# Reshaping a minibinder against ribonuclease VapC

VapC is the ribonuclease toxin of the bacterial VapBC toxin–antitoxin systems. The site considered here was a mostly helical surface, with a hydrophobic patch bordered by loops and charged side chains.

Target sequence: MSYLLDTNVVSELRKPEHRADPGVRAWIASRAPSDLHLSVLTIMEIEIGIGRLGRRDSLQAARLRAWLNDVVLTVFAGRILPLDLAVARRAAQLHVPDPRPERDAMIAATASVHGLTVVTRNVKDFDPLHVAIIDPWTTHERR

Starting minibinder, 81 residues: QEYEDEDLEELLELLEEFFEEFRGNAEKAGSLRSFINFMRELLADDDDDDDDDDDLADSAKFFAEFFIREIIEEEERERRQ

Predicted starting complex, target first:
């Protein structure tokens, strides 16, 4: 089974262990790395955040950019999915009959085209888009 | 705290061993070297300055463990062929 990680999952994995949700880390750790994918949209959103941080803390922004480039892009090499023609056409279908936030439609369309389950904290944002969803903040079983 | 640094050093040693195995593949070796250098800089940079906003060591450790597992699984698949 293959997954598309929403940006909020990647952001959670950036946090130090004592601040991160342990269920999210456990869920990711229990998956095969080859099953996890990102959208190029997630890369763009992280880059935007780094750019905004750089206006007030250039040293930390440089550290986050190195983390993105040297850790995230290395681990997900070959599994960062584009917003191509097939995805754009599917995303357009999701805007009818009811307009949707564009980023949510793009993520859902990427998942639909590639047969992936969306992994996200924001289940309510994806429910009307009819894609398979997992919320790793609330789905871990107690052992 | 010092136990966390020792865990990271052990992961770095394992990544270094895989780097030696990848010496014939410049693209994979280059990407892995960049990852190793990032982790080494985290170890050197923050021994006595524990700022949560600057602390990427735990994230790098998590991703290193995850990535090492993929490398091992790929090597096992290749050995079976």
């Amino acid at each position: 089974m293959s997954y598309l990680l929403d940006t909020n999952v990647v952001s959670e994995l950036r946090k130090p262990e004592h601040r991160a949700d342990p269920g999210v880390r456990a869920w990711i750790a229990s998956r095969a790395p080859s099953d996890l994918h990102l959208s190029v949209l997630t890369i763009m959103e992280i880059e935007i955040g780094i750019g905004r941080l750089g206006r007030r803390d250039s040293l930390q922004a440089a550290r986050l950019r190195a983390w993105l480039n040297d850790v995230v892009l290395t681990v997900f090499a070959g599994r960062i999915l584009p917003l191509d023609l097939a995805v754009a056409r599917r995303a357009a279908q999701l805007h009818v009959p009811d307009p949707r936030p564009e980023r949510d439609a793009m993520i859902a369309a990427t998942a639909s085209v590639h047969g992936l389950t969306v992994v996200t904290r924001n289940v309510k944002d994806f429910d009307p888009l009819h894609v398979a969803i997992i919320d790793p903040w609330t789905t871990h079983e107690r052992r | 705290q010092e136990y966390e640094d020792e865990d990271l050093e052990e992961l770095l040693e394992l990544l270094e061993e895989f780097f030696e195995e990848f010496r014939g593949n410049a693209e994979k070796a280059g990407s892995l070297r960049s990852f190793i250098n990032f982790m080494r800089e985290l170890l050197a940079d923050d021994d006595d300055d524990d700022d949560d906003d600057d602390d990427l060591a735990d994230s790098a450790k998590f991703f290193a463990e995850f990535f090492i597992r993929e490398i091992i699984e790929e090597e096992e698949r290749e050995r079976r062929q």

All structures and binding outcomes described here came from computational prediction, and none was measured.

On the target, L13, I28, P33, L36, W67, V71 and V75 made up much of the patch. The binder covered it with F35 and F38 from helix 2 and F62, F63, F66 and F67 from helix 3, while its D58, S59, R69 and E70 made polar contacts around the edges. Each mutant was made from, and compared with, the best design at that point, called the parent sequence.

## The aromatic face and its flanking hydrogen bonds

The first mutant carried R69→W in helix 3, and the predicted effect was strongly negative. Binder R69 had rested against target P33 and donated hydrogen bonds to the backbone of A29 and R31. With tryptophan there, the binder could not be placed reliably. An indole cannot reproduce the flexible reach and multiple donors of arginine, which may explain the loss.

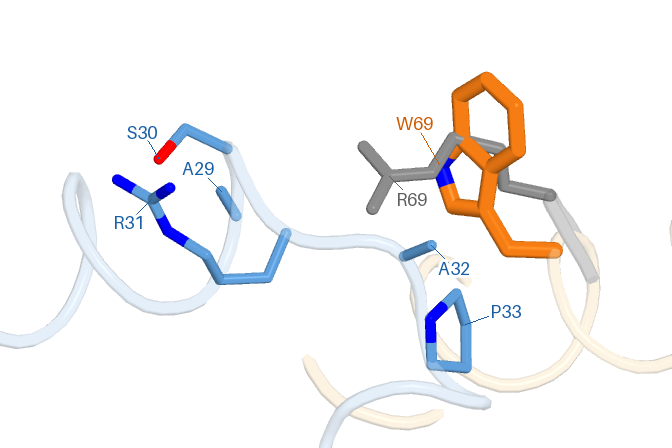
R69→W near target A29, R31 and P33, with the old side chain in gray, the new one in orange and target residues in blue. In every panel, a dashed line is a polar contact in that particular model; the text goes by what most predictions agree on, which may be fewer bonds.

Combining F38→L in helix 2 with D52→E and L56→M in helix 3 was predicted to destabilize the complex severely. Binder F38 had covered target A66, W67, D70 and V71, and binder L56 had lain against R14, R63, L64 and W67. D52 had no consistent partner. The mutant gave no trustworthy arrangement to inspect, so disturbed packing at 38 or 56 was only a plausible cause.

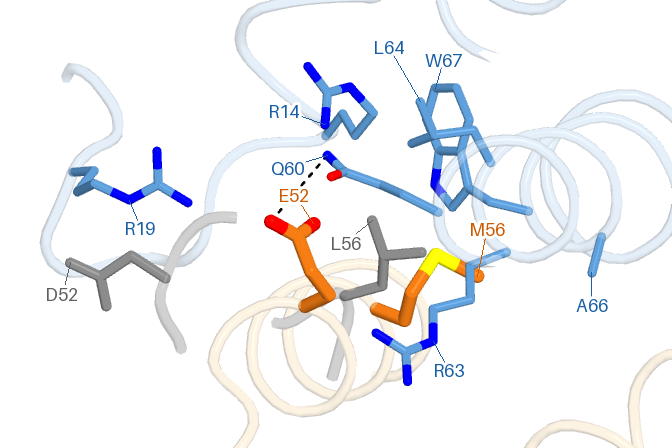
L56→M and D52→E, with target R14, R63, L64 and W67.

With D58→L, F66→Y and R69→F, all in helix 3, the modelled interaction got much weaker. Binder D58 had touched target P16 and E17 and hydrogen-bonded to the E17 backbone, despite the like charge nearby. Binder F66 had sat among target I28, P33, L36 and V75. The substitutions removed hydrogen-bonding groups at 58 and 69 and brought a hydroxyl to a greasy spot. Any of these could have hurt, and the binding geometry was too uncertain to tell.

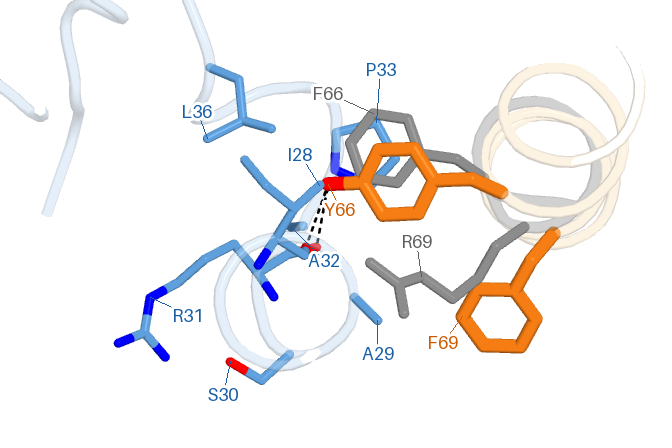
F66→Y and R69→F, with target I28, A29, R31, P33 and L36.

The single substitution F63→L, in the middle of the helix 3 face, was predicted to be deleterious. Phenylalanine had spanned target L13, V71 and V75, whereas leucine reached only V71. Both are hydrophobic, so the position appeared to need the size and shape of the ring as well.

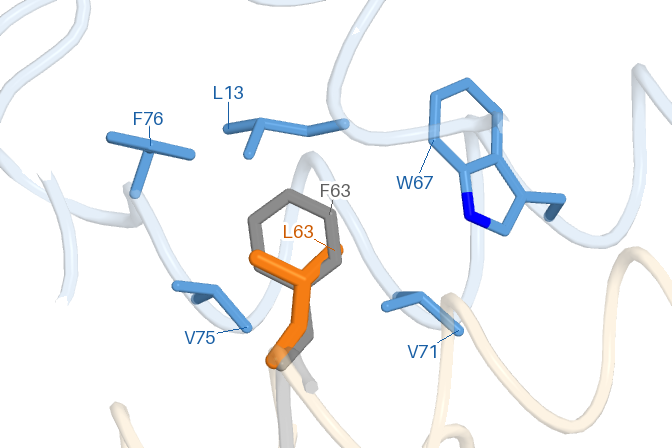
F63→L beside target L13, V71 and V75.

A mutant with F35→H, F63→Y and F66→Y was expected to be a far weaker binder. Binder F35 had packed against target V71 and T74, adjoining the surface covered by F63 and F66. Each substitution kept a ring but added polar atoms, and no well-defined complex emerged. The cost of burying those atoms was a reasonable explanation, though it could not be assigned to one position.

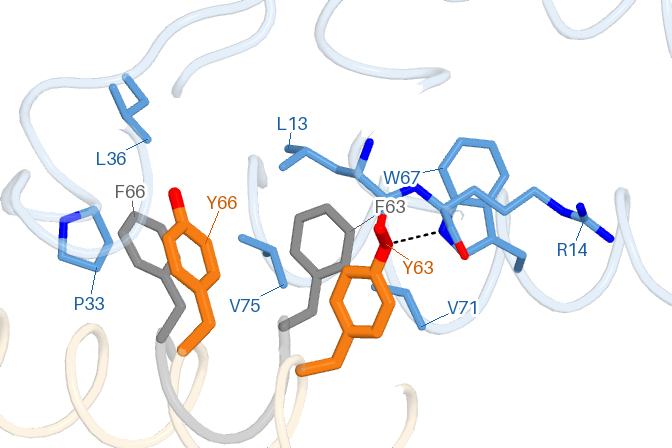
F66→Y and F63→Y, with target L13, P33, L36, V71 and V75.

For F38→M, F66→W and R69→Y together, the predicted effect was large and negative. The binder's position again became uncertain. Methionine gave up the flat ring that had met target W67 and V71, tryptophan added bulk where phenylalanine had fitted beside I28 and L36, and tyrosine was unlikely to reproduce arginine's backbone hydrogen bonds. Losing R69 might have been enough, so this said little about the other two substitutions.

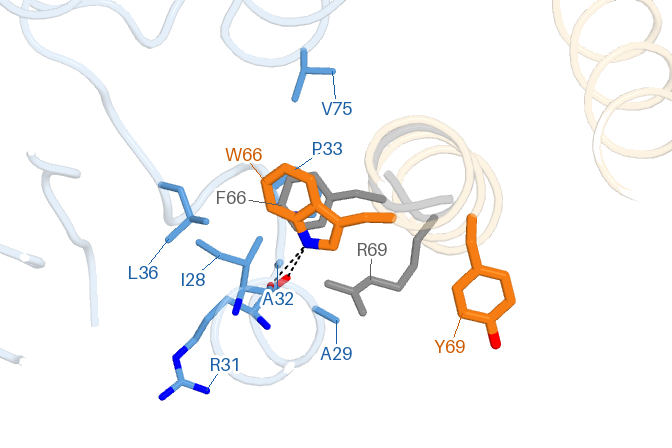
F66→W and R69→Y, with target I28, A29, R31, P33 and L36.

Next came F38→R, D54→R and S59→A, which were predicted to destabilize the complex. Binder D54 had lain close to target D57, so reversing its charge could in principle have eased a repulsion. However, arginine at 38 brought charge to a largely nonpolar contact, and alanine removed the hydroxyl through which S59 had bonded to target W67 and the L13 backbone. Without a dependable model of the complex, these effects could not be separated.

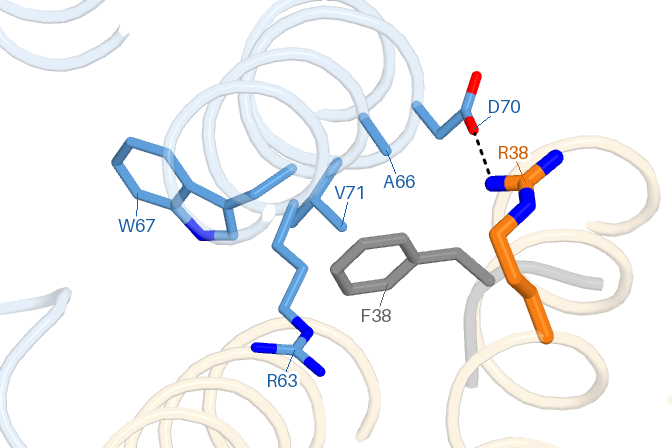
F38→R beside target A66, W67, D70 and V71.

## The rim around target P33 and S34

E70→L, in helix 3, was predicted to stabilize the complex. Glutamate had touched target P33 and formed a salt bridge with R79. Leucine gave up the bridge but packed against P33, S34 and R79, and binder E73 gained hydrogen bonds to the side chain and backbone of target S34. An exposed salt bridge competes with water and often contributes little, so closer packing probably outweighed it. This mutant became the parent sequence.

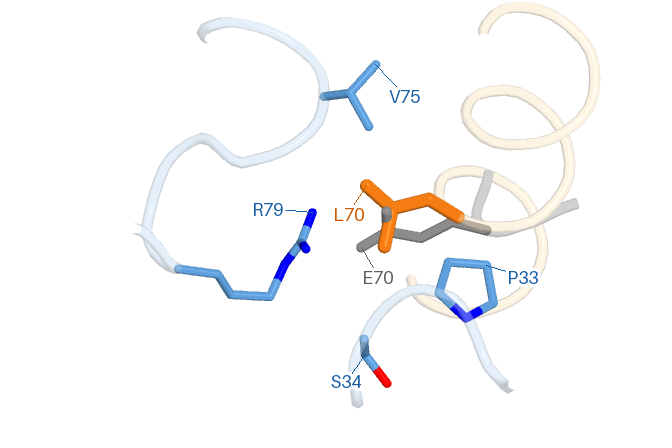
E70→L beside target P33, S34 and R79.

At the same position, L70→N made the modelled interaction much weaker. Asparagine kept contact with target P33 but lost S34 and R79. The binder's acidic stretch also shifted, with D53 exchanging a salt bridge to target R19 for one to R63. Since asparagine is close to leucine in size, the result suggested that nonpolar surface mattered here, and L70 was retained.

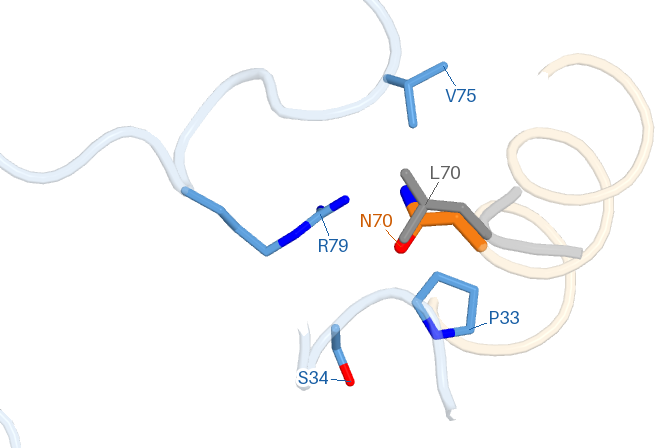
L70→N beside target P33, S34 and R79.

One residue away, R69→G was predicted to be highly deleterious. The hydrogen bonds to the backbone of target A29 and R31 disappeared, and glycine only grazed P33. A new contact between binder L70 and target V75 did not compensate. Glycine may also have loosened the helix, but with both a bulky and a minimal replacement faring badly, the simplest reading was that arginine's own contacts were needed.

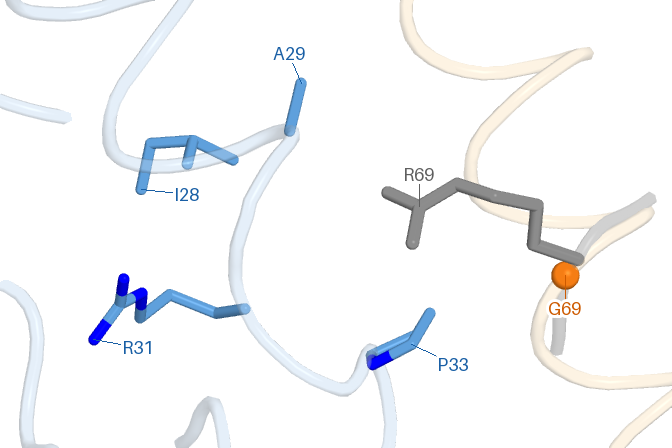
R69→G near target A29, R31 and P33.

## Along the target helix from R63 to V75

D45→N, in binder helix 2, was predicted to be roughly neutral. In the parent sequence, D45 formed a salt bridge with target R63, while asparagine found no lasting contact. That ion pair apparently added little, and the substitution was not carried forward.

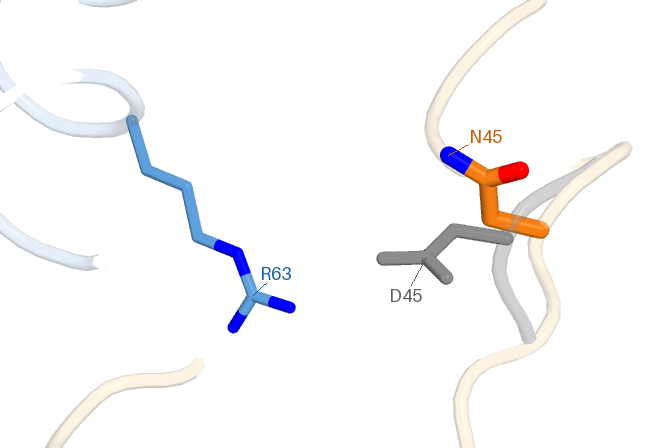
D45→N near target R63.

Together, D45→Y, F63→L and F66→E had a strongly negative predicted effect. Tyrosine at 45 made no stable contact. Leucine at 63 touched target W67 and V71 but lost L13 and V75, and glutamate at 66 kept only I28, leaving P33, L36 and V75. Binder D58 gained a salt bridge to target R25, without rescuing the design. F63→L had already been unfavorable alone, and a carboxylate facing the hydrophobic patch probably added to the damage.

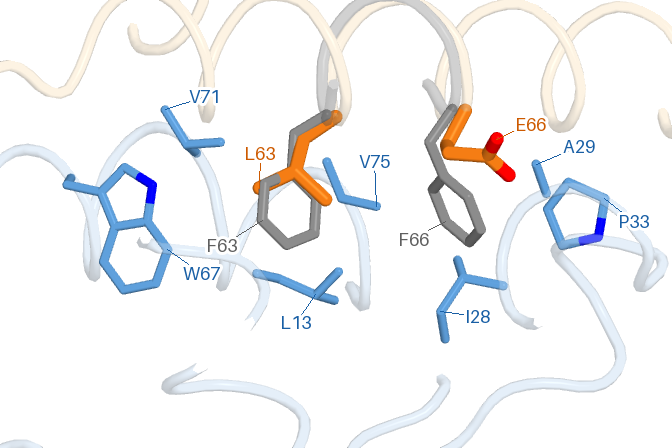
F63→L and F66→E, with target L13, I28, P33, W67, V71 and V75.

The helix 2 mutant with S31→L, F38→Y and E41→R was expected to be a stronger binder. Serine at 31 had scarcely reached target T74, whereas leucine packed against T74 and A77. Tyrosine at 38 preserved the contacts with target A66, W67, D70 and V71, and neither residue at 41 had a steady partner. Elsewhere, binder F35 gained target V75, binder S34 drew away from target D70, and binder D53 switched from R19 to R63. The added packing at 31 was an attractive explanation, but no mutant isolated it. All three substitutions joined L70 in the parent sequence.

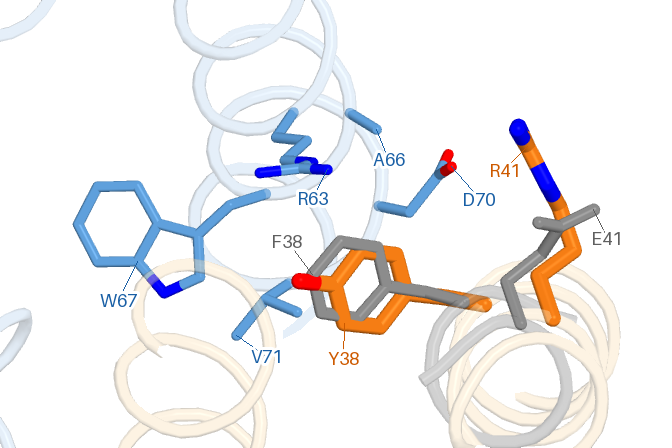
F38→Y and E41→R, with target A66, W67, D70 and V71.

## Around the target K15–P16 loop

With S34→T in helix 2, D48→E in the following loop and S59→I in helix 3, the modelled interaction got stronger. Threonine settled against target D70, which serine had only brushed, and position 48 remained without a regular contact. Isoleucine at 59 lost serine's hydrogen bonds to target W67 and the L13 backbone and instead lay along R14, K15 and P16.

The surroundings changed too. Binder D55 hydrogen-bonded to target H18, F63 reached W67 and F66 reached F76, while binder L56 left R14, L64 and W67. Helix 3 may have seated itself better, although the gain could be credited only to the three substitutions together. All were carried into the parent sequence.

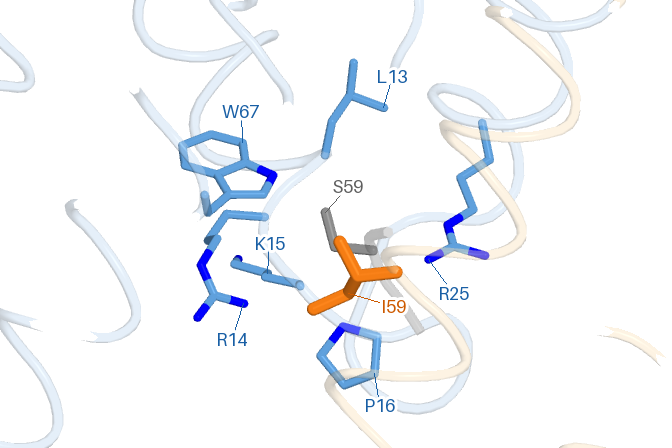
S59→I beside target L13, R14, K15, P16 and W67.

L12→A in helix 1, combined with D58→S and F63→W, was predicted to destabilize the complex greatly. Serine at 58 kept target P16 and the hydrogen bond to the E17 backbone, but lost the packing on E17 and the salt bridge that D58 by then made with R25. Tryptophan at 63 still covered target L13, V71 and V75, traded W67 for F76, and hydrogen-bonded to the L13 backbone. Position 12 had no steady target contact either way. These contacts did not fully explain so large a loss. The missing salt bridge, strain from the larger ring or poorer packing within the binder could each have contributed.

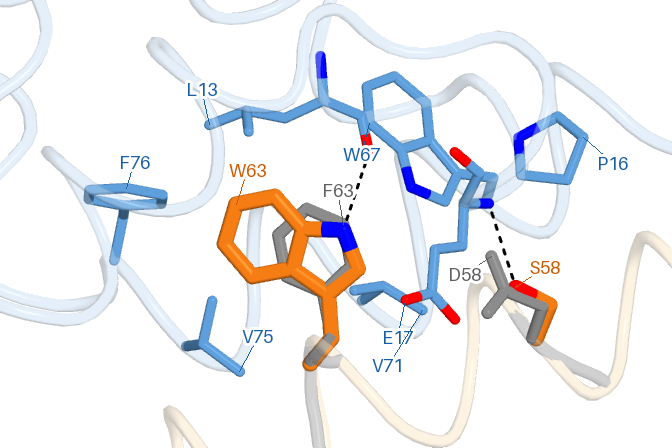
F63→W and D58→S, with target L13, P16, E17, W67, V71 and F76.

The predicted effect of L31→A, D55→F and E73→R was strongly negative. In the parent sequence, L31 had packed against target T74 and A77, D55 had touched P16 and bonded to H18, and E73 had bonded to target S34. The mutant had no convincing placement on the target. It altered three separate edges of the interface at once, so the loss may have been cumulative or dominated by one substitution.

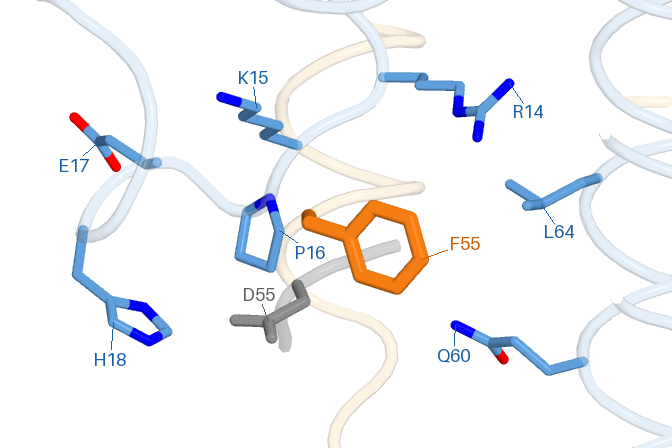
D55→F near target K15, P16, E17 and H18.

## The interface as a whole

The best design carried S31→L, S34→T, F38→Y, E41→R, D48→E, S59→I and E70→L, and it was expected to be a much stronger binder than the starting sequence. Its interface was modelled with confidence. In that structure, binder R41 formed a salt bridge with target D70, binder D52 paired with target R63, and binder R77 joined E73 in hydrogen-bonding to target S34.

Best sequence: QEYEDEDLEELLELLEEFFEEFRGNAEKAGLLRTFINYMRRLLADDDEDDDDDDDLADIAKFFAEFFIRLIIEEEERERRQ

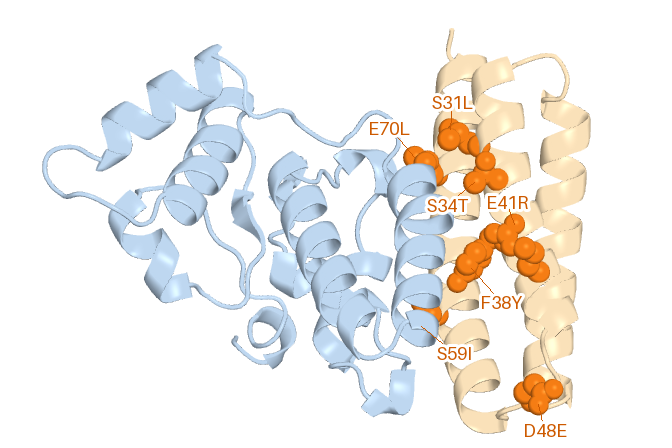
The whole final complex, with the target in pale blue, the binder in pale orange and side chains that differ from the start as orange spheres.

The predictions favored an aromatic center, with binder F35, F62, F63, F66 and F67 over the patch around target L13, I28, L36, V71 and V75, and phenylalanine or tyrosine at 38. The evidence was most direct for F63, while F62 and F67 were never varied. At the rim, they favored arginine at 69 to bond to the backbone of target A29 and R31, and leucine at 70 against target P33, S34 and R79. Aliphatic side chains at 31 and 59 extended the packing, though they were tested only in combinations. The best design also kept acidic residues at 55, 58 and 73, facing target H18, R25 and S34 respectively, whereas the salt bridge from binder D45 appeared dispensable.

The predictions argued against replacing R69, shrinking F63 or putting a small polar residue at 70. They also disfavored every combination that made F35, F63 or F66 more polar or bulkier. Overall, they favored keeping the central phenylalanines and R69 intact while adding nonpolar contact around the edges.